The target was a NUDIX hydrolase from the Burkholderia cepacia complex.

Target sequence: MKERATVLCRRGDRILLVARLNARWALPGGKPRPGEPLRDAARRELLEETGLVCGHARHLFRIAGAHKLHHVFLADIAPDAIARPMNEIAHCAWIDAESLGSLNCSQPTPLIVELAFDWLRQPHLVPGVADLDVFAGIAA

Starting nanobody, numbered sequentially along the chain: EVQLVESGGGLVQAGGSLRLFCAASGFTVSSYTMAWLRQAPGKRREWVALISRGGYITYADSVKDRFTISRDNAKNTVSLQMNSLKPEDTAIYFCARFSVSEPSLWGQGTQVTVSS

The predicted pose of the binder on its target:
């Protein structure tokens, strides 16, 4: 299964989504380059897609999508930073996480956001995350 | 009075099958993301299977093609059909509910033991 760095940018109850022209909304992210740690891929893809500079990318968990293994990172973004669509991204938007059901999202996106918000409320009580971090092969 | 109660665990020989059930009360299972997780002795709890409120299903690689999560809205239950069981599937299995706005809800768990 192909691996993907998937990036959660959070401002309160809002998260950043991106979309290519005429495509479903998704979290920022992409495949690592050969030899690239997934954490570095998360920071690079966020910058390439949105112009946002990530200070620290904290790995939360991984979960299988239909065709990809999503490694979900929480991005440390300056509170006044402005996301703008870059490269192949046509749209960026800060979306209320509870409103994802009304958007045309990629299938794993609402699930990943639900799990991430639960993880952030009780980070040491969400099962499986620590095991995945230890065995995920994610280079620092 | 919101709760989840797991059942159907037990002792089974390797290669066998077992079906777990999760009965929900105080809420409707189809309105939430529901999941099965497990914790083996001395290990951290791990994802097994999830079903989103929209019906999207995903499995851990270790159980894919052997386990099936399903939802019965009439009975307000979630089940886990476990086939081709291996000793490494031995664990306490937990049913859980997730949402963006509410804390996760967990059952007490049901023991599954797979003998060689």
């Amino acid at each position: 299964m192909k691996e993907r760095a998937t990036v959660l940018c959070r401002r309160g109850d809002r998260i950043l989504l991106v979309a290519r022209l005429n495509a479903r909304w998704a979290l920022p992210g992409g495949k690592p380059r050969p030899g690239e740690p997934l954490r570095d891929a998360a920071r690079r893809e966020l910058l390439e897609e949105t112009g946002l500079v990530c200070g620290h990318a904290r790995h939360l968990f991984r979960i299988a999508g239909a065709h990809k293994l999503h490694h979900v990172f929480l991005a440390d973004i300056a509170p006044d930073a402005i996301a703008r669509p870059m490269n192949e991204i046509a749209h960026c938007a800060w979306i209320d996480a509870e409103s994802l059901g009304s958007l045309n999202c990629s299938q794993p996106t609402p699930l990943i956001v639900e799990l991430a918000f639960d993880w952030l409320r009780q980070p040491h009580l969400v099962p499986g995350v620590a095991d995945l971090d230890v065995f995920a092969g994610i280079a620092a | 009075e919101v709760q989840l109660v797991e059942s159907g665990g037990g002792l089974v020989q390797a290669g066998g099958s077992l079906r777990l059930f999760c009965a929900a009360s105080g809420f409707t299972v189809s309105s939430y993301t529901m999941a099965w997780l497990r914790q083996a002795p001395g290990k951290r709890r791990e994802w097994v299977a999830l079903i989103s409120r929209g019906g999207y299903i995903t499995y851990a690689d270790s159980v894919k093609d052997r386990f099936t999560i399903s939802r019965d809205n009439a009975k307000n239950t979630v089940s886990l059909q476990m086939n081709s069981l291996k000793p490494e599937d031995t664990a306490i299995y937990f049913c859980a509910r997730f949402s963006v706005s509410e804390p996760s809800l967990w059952g007490q768990g049901t023991q599954v033991t797979v003998s060689s």

All structures and binding outcomes here were computed predictions, and none came from an assay.

The first trial was R53→Q, in the binder's CDR2, where the arginine formed a salt bridge with target E114. The short version: likely little or no change in binding. The glutamine only grazed E114, while binder L50 picked up a contact with target L111. The salt bridge therefore seemed dispensable. The starting design remained the template, the best design so far.

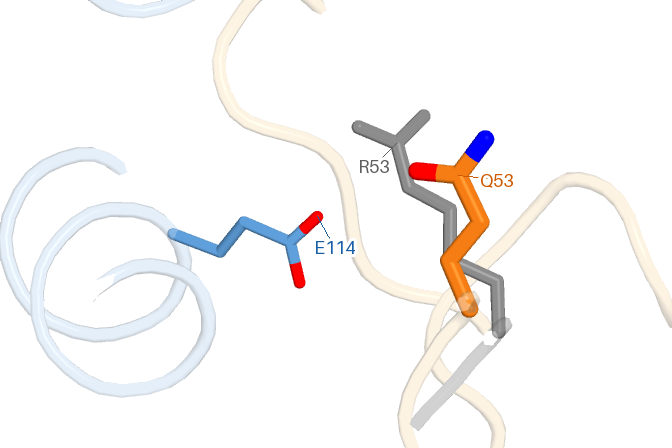
R53→Q beside target E114, with the old side chain in gray, the new one in orange and target residues in blue. Here and below, any dashes link polar atoms that lie close in one sampled model; the text follows the consensus of the predictions, so the two can differ.

Next came P103→W in CDR3, where the proline brushed target D118, R121 and Q122. Here the edit sharply lowered predicted binding. The model could no longer place the binder reliably. Proline restricts the backbone, so it may have shaped the loop despite touching little, and the bulky tryptophan may also have been hard to accommodate. The template was unchanged.

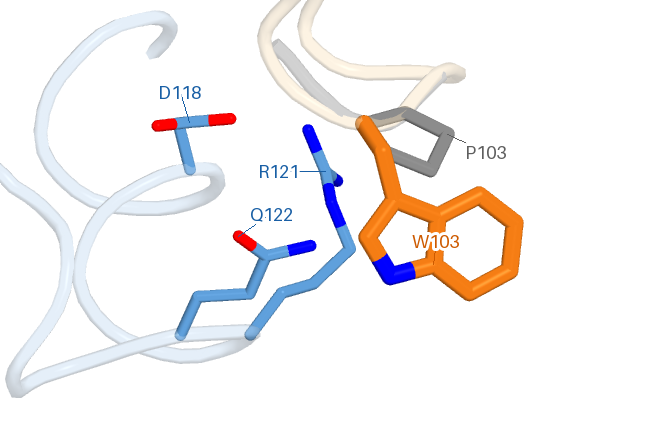
P103→W laid onto the earlier pose, with target D118, R121 and Q122.

S104→M replaced a CDR3 serine that hydrogen-bonded to target D118 through both backbone and side chain. With methionine installed, the binder was predicted to be far inferior. No dependable binding arrangement emerged, and the edit was dropped. A small hydroxyl suits a nearby carboxylate, whereas methionine was longer and could not supply that bond, which plausibly explained the loss.

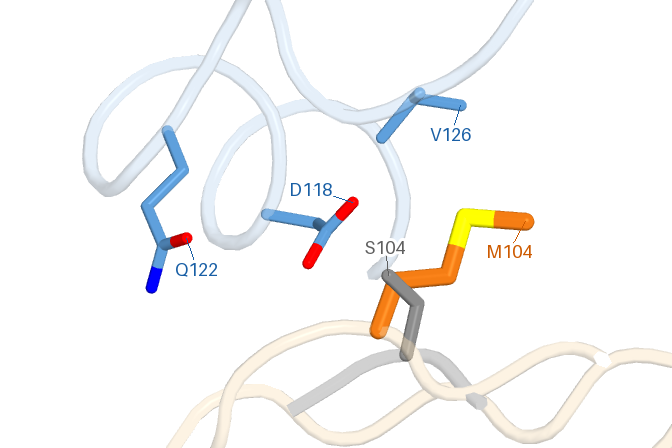
S104→M with target D118, Q122 and V126.

F98→R changed a CDR3 phenylalanine that lay against L115 and D118 on a target helix. Predicted affinity, with the template as reference, decreased steeply. The placement of the binder became uncertain. Although arginine might in principle have paired with D118, a flexible, charged chain was probably a poor substitute for an aromatic ring beside L115. The phenylalanine stayed.

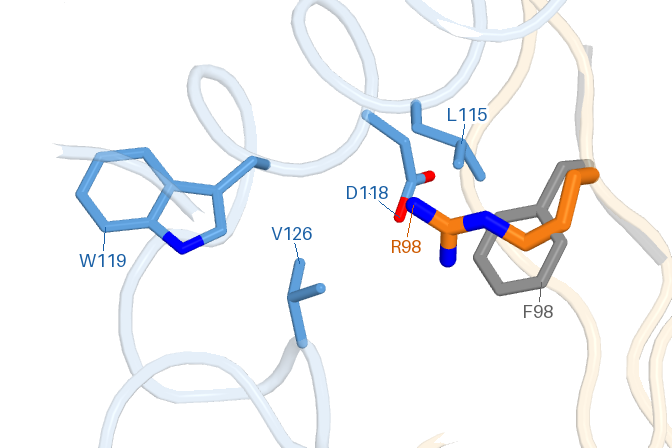
F98→R laid onto the earlier pose, with target L115, D118, W119 and V126.

The following trial combined Y59→W + F98→Y. In CDR2, Y59 had only skimmed target A64, while binder F98 rested on target L115 and D118. Against the target, the pair made for a much worse binder in the prediction. There was no trustworthy complex to inspect, and because both residues changed together, neither could be blamed alone. The pair was set aside.

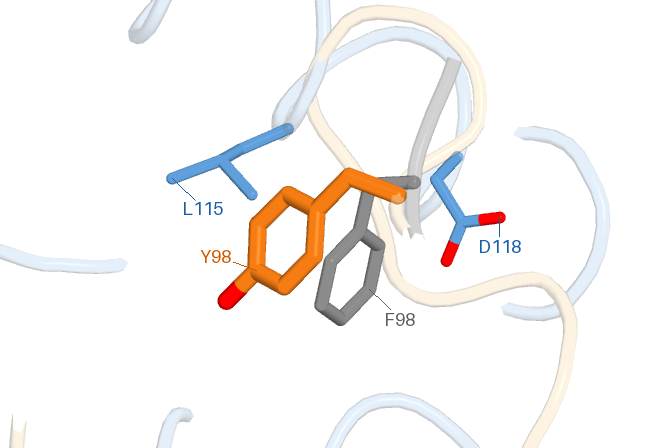
F98→Y laid onto the earlier pose, with target L115 and D118.

L50→V + S101→K altered CDR2 and CDR3 together. Binder L50 had packed against target I63 and L115, and binder S101 had touched and hydrogen-bonded to target E98. The short version for this pair: likely better binding. V50 now sat against target L111, and K101 lay along target E98, while binder R53 lost its salt bridge to target E114. The smaller valine may have let the hydrophobic surfaces settle together, and lysine brought a positive charge near an acid, but their contributions could not be separated. Both edits entered the template.

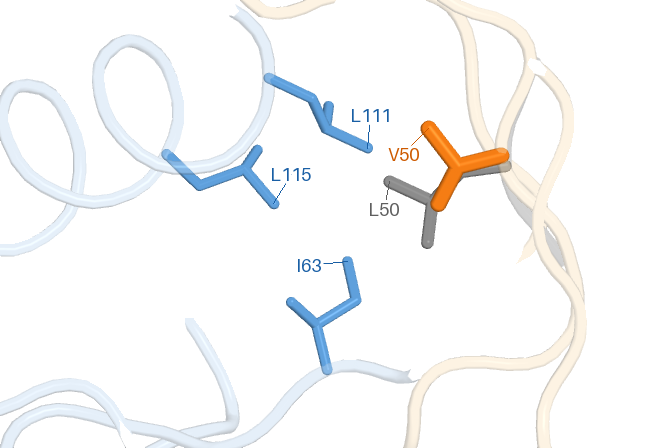
L50→V with target I63, L111 and L115.

T33→L, in CDR1, exchanged a threonine that hydrogen-bonded to target E114. Here the edit lowered predicted binding. The leucine pressed against target L111 and E114, but the hydrogen bond was gone. Added nonpolar contact apparently did not compensate for depriving the carboxylate of a polar partner, so the template kept T33.

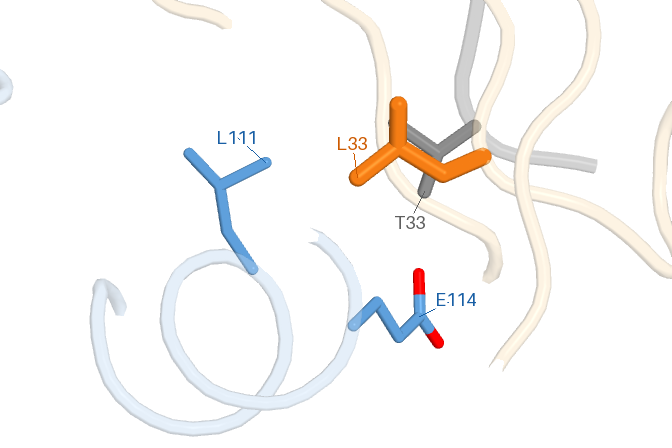
T33→L with target L111 and E114.

T58→L + S104→N came next. In CDR2, T58 packed against target I63 and hydrogen-bonded to the backbone of target A64, both on a strand. Binder S104 bonded to target D118 and, in this template, Q122. With both edits installed, the binder was expected to be greatly inferior. The model found no convincing way to seat it. Leucine removed the hydroxyl at 58, and asparagine, though polar, had a different reach from serine. Either could have been responsible, although the result was consistent with the earlier sensitivity of position 104. Neither was kept.

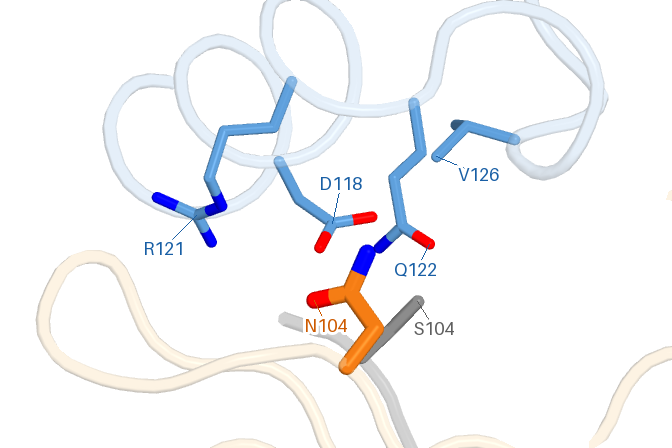
S104→N laid onto the earlier pose, with target D118, R121, Q122 and V126.

R53→F returned to the CDR2 arginine, which by then made only glancing contact with target E114. Computed affinity decreased relative to the template. The binder shifted, F53 met target G101, and binder K101 formed a salt bridge with target D13. Since glutamine had been tolerated earlier, the trouble probably lay in the hydrophobic ring favoring a different placement more than in the lost charge. The arginine was retained.

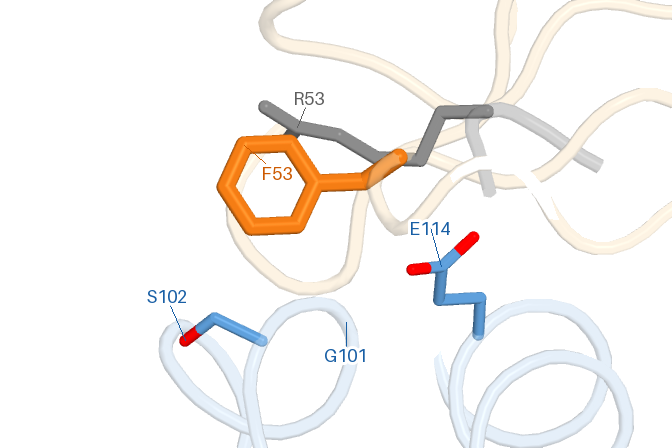
R53→F with target G101, S102 and E114.

V100→L lengthened a CDR3 side chain nestled among target A97, E98, E114 and F117, whose backbone hydrogen-bonded to target R121. Against the target, this edit made for a better predicted binder. The pose shifted, and the leucine kept A97, E98, F117 and the bond to R121 while easing away from E114. Its extra reach may have fitted this partly hydrophobic site more snugly, although the contacts alone did not explain the gain. L100 joined the template.

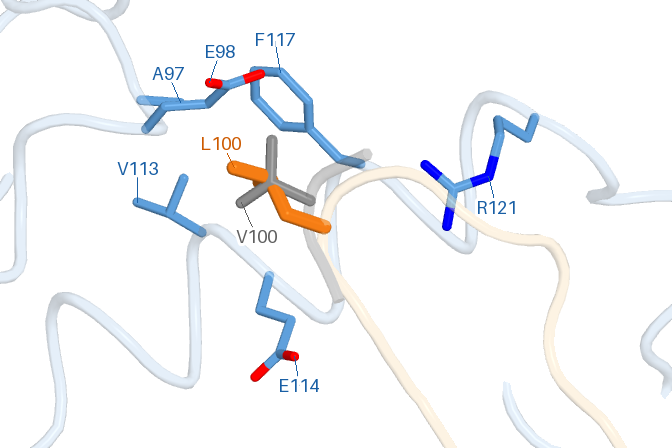
V100→L with target A97, E98, V113, E114, F117 and R121.

F98→V tested a smaller residue where the CDR3 ring covered target L115 and D118. The short version: likely much worse binding. The valine touched target E114 and D118 but not L115, and framework W47 of the binder also lost L115. Salt bridges appeared from binder R44 to target D131 and from binder D61 to target R62, yet they did not rescue the design. Coverage of L115 seemed to matter more than these charge pairs, and the edit was discarded.

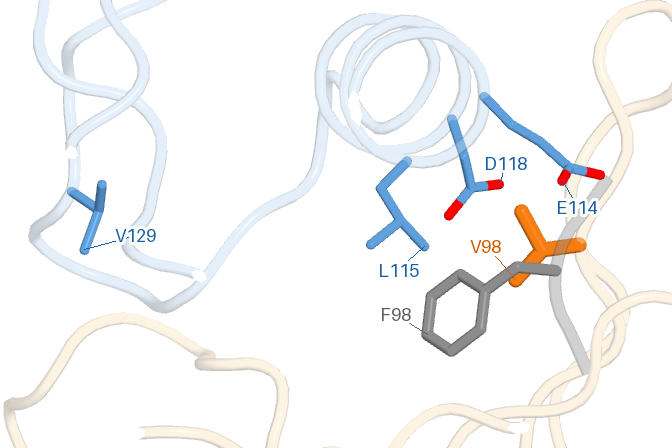
F98→V with target E114, L115, D118 and V129.

S52→L enlarged a CDR2 serine that made slight contact with target L111. Here the edit drastically lowered predicted binding. The modelled complex became unreliable and offered no contacts to explain why. One possibility was that the serine occupied a space too tight for leucine, since a residue with little contact need not have room to grow. S52 stayed.

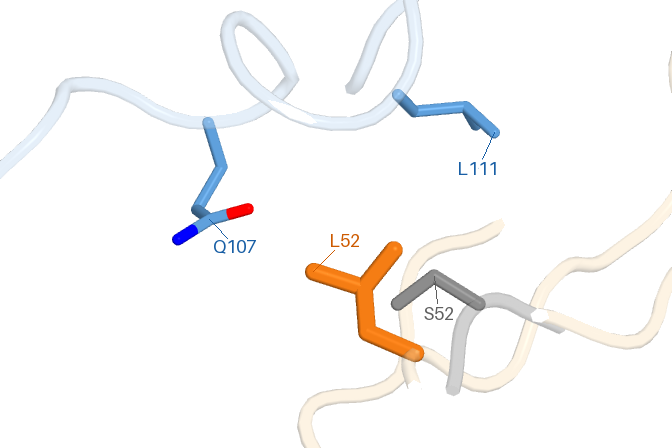
S52→L with target Q107 and L111.

F98→Y was then tried alone, again replacing the ring that lay on target L115 and D118. With tyrosine installed, the binder was predicted to be superior. Y98 kept both contacts, and binder W47 gained packing against target F61. Tyrosine preserved the aromatic surface that arginine and valine lacked, although no new hydrogen bond accounted for the gain. The result cast suspicion on Y59→W in the earlier pairing, but the template had also changed since then. Y98 was carried forward.

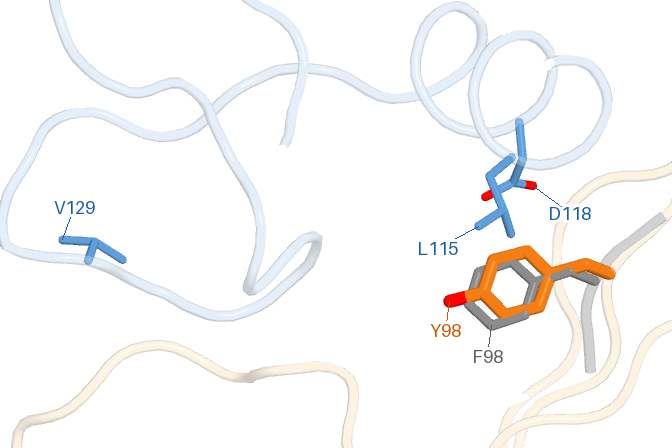
F98→Y with target L115, D118 and V129.

Y59→V + Y98→V shrank two binder tyrosines, the first lightly touching target A64 and the second lying on target L115 and D118. Predicted affinity fell far below that of the template. The binder adopted a different pose, with V59 grazing target Q107 and V98 against target L132 and V134. Valine at 98 had already been damaging alone, so losing that ring was a plausible cause, while the effect of V59 remained unresolved. Both edits were rejected.

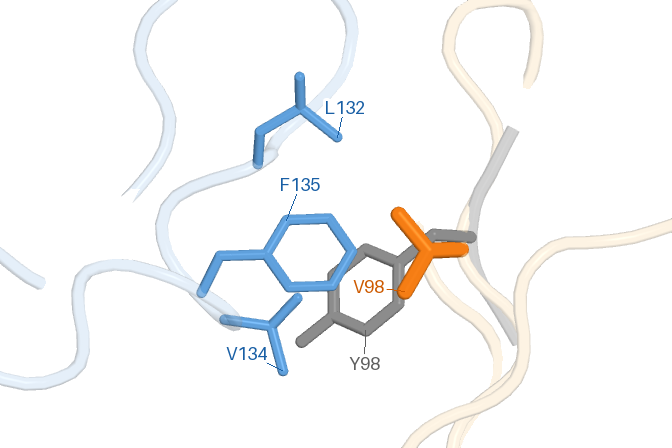
Y98→V with target L132, V134 and F135, the old binder laid onto the new pose.

P103→I revisited the CDR3 proline, then in faint contact with target D118 and R121. Against the target, the edit made for a worse binder in the model. The isoleucine packed against target P123, evidently without net benefit. Together with the tryptophan result, this suggested that proline mattered for loop shape more than for direct contact. The template was unchanged.

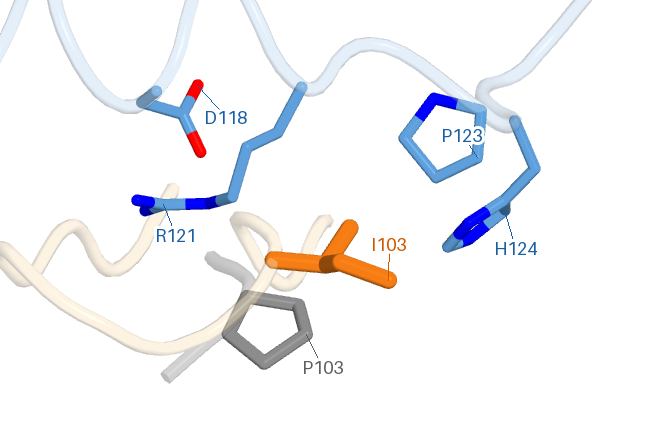
P103→I with target D118, R121, P123 and H124.

The best design overall carried L50→V + F98→Y + V100→L + S101→K. It was predicted to bind far better than the starting nanobody, with a confidently modelled interface.

Final sequence: EVQLVESGGGLVQAGGSLRLFCAASGFTVSSYTMAWLRQAPGKRREWVAVISRGGYITYADSVKDRFTISRDNAKNTVSLQMNSLKPEDTAIYFCARYSLKEPSLWGQGTQVTVSS

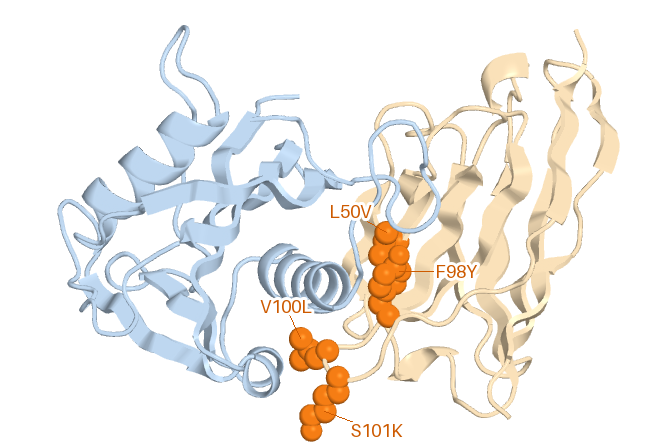
The whole final complex, with the target in pale blue, the binder in pale orange and side chains that differ from the start as orange spheres.

The predictions favored a binder that covered the target's helical face and neighboring strand with well-fitted hydrophobic side chains. Position 98 needed an aromatic ring over target L115 and D118, with tyrosine best among those tried. Leucine suited position 100, against target A97, E98, V113, E114 and F117. Valine at 50, on target L111, and lysine at 101, finally salt-bridged to target E98, were favored as a pair. Binder W47 covered target F61, I63, L115 and F135, and binder Y56 met target A66, Q107, P108 and L111, though neither was varied.

Around this packing, the predictions favored small hydroxyl residues: binder T33 for target E114, binder S104 for target D118 and, less certainly, binder T58 for the backbone of target A64. The CDR3 backbone at 99, 100 and 102 held target R121, perhaps helped by binder P103. The changes to avoid were removing the ring at 98, replacing that proline, and putting larger hydrophobic side chains at 33, 52 or 104 or phenylalanine at 53. Extra salt bridges did not make up for disturbed packing in these models.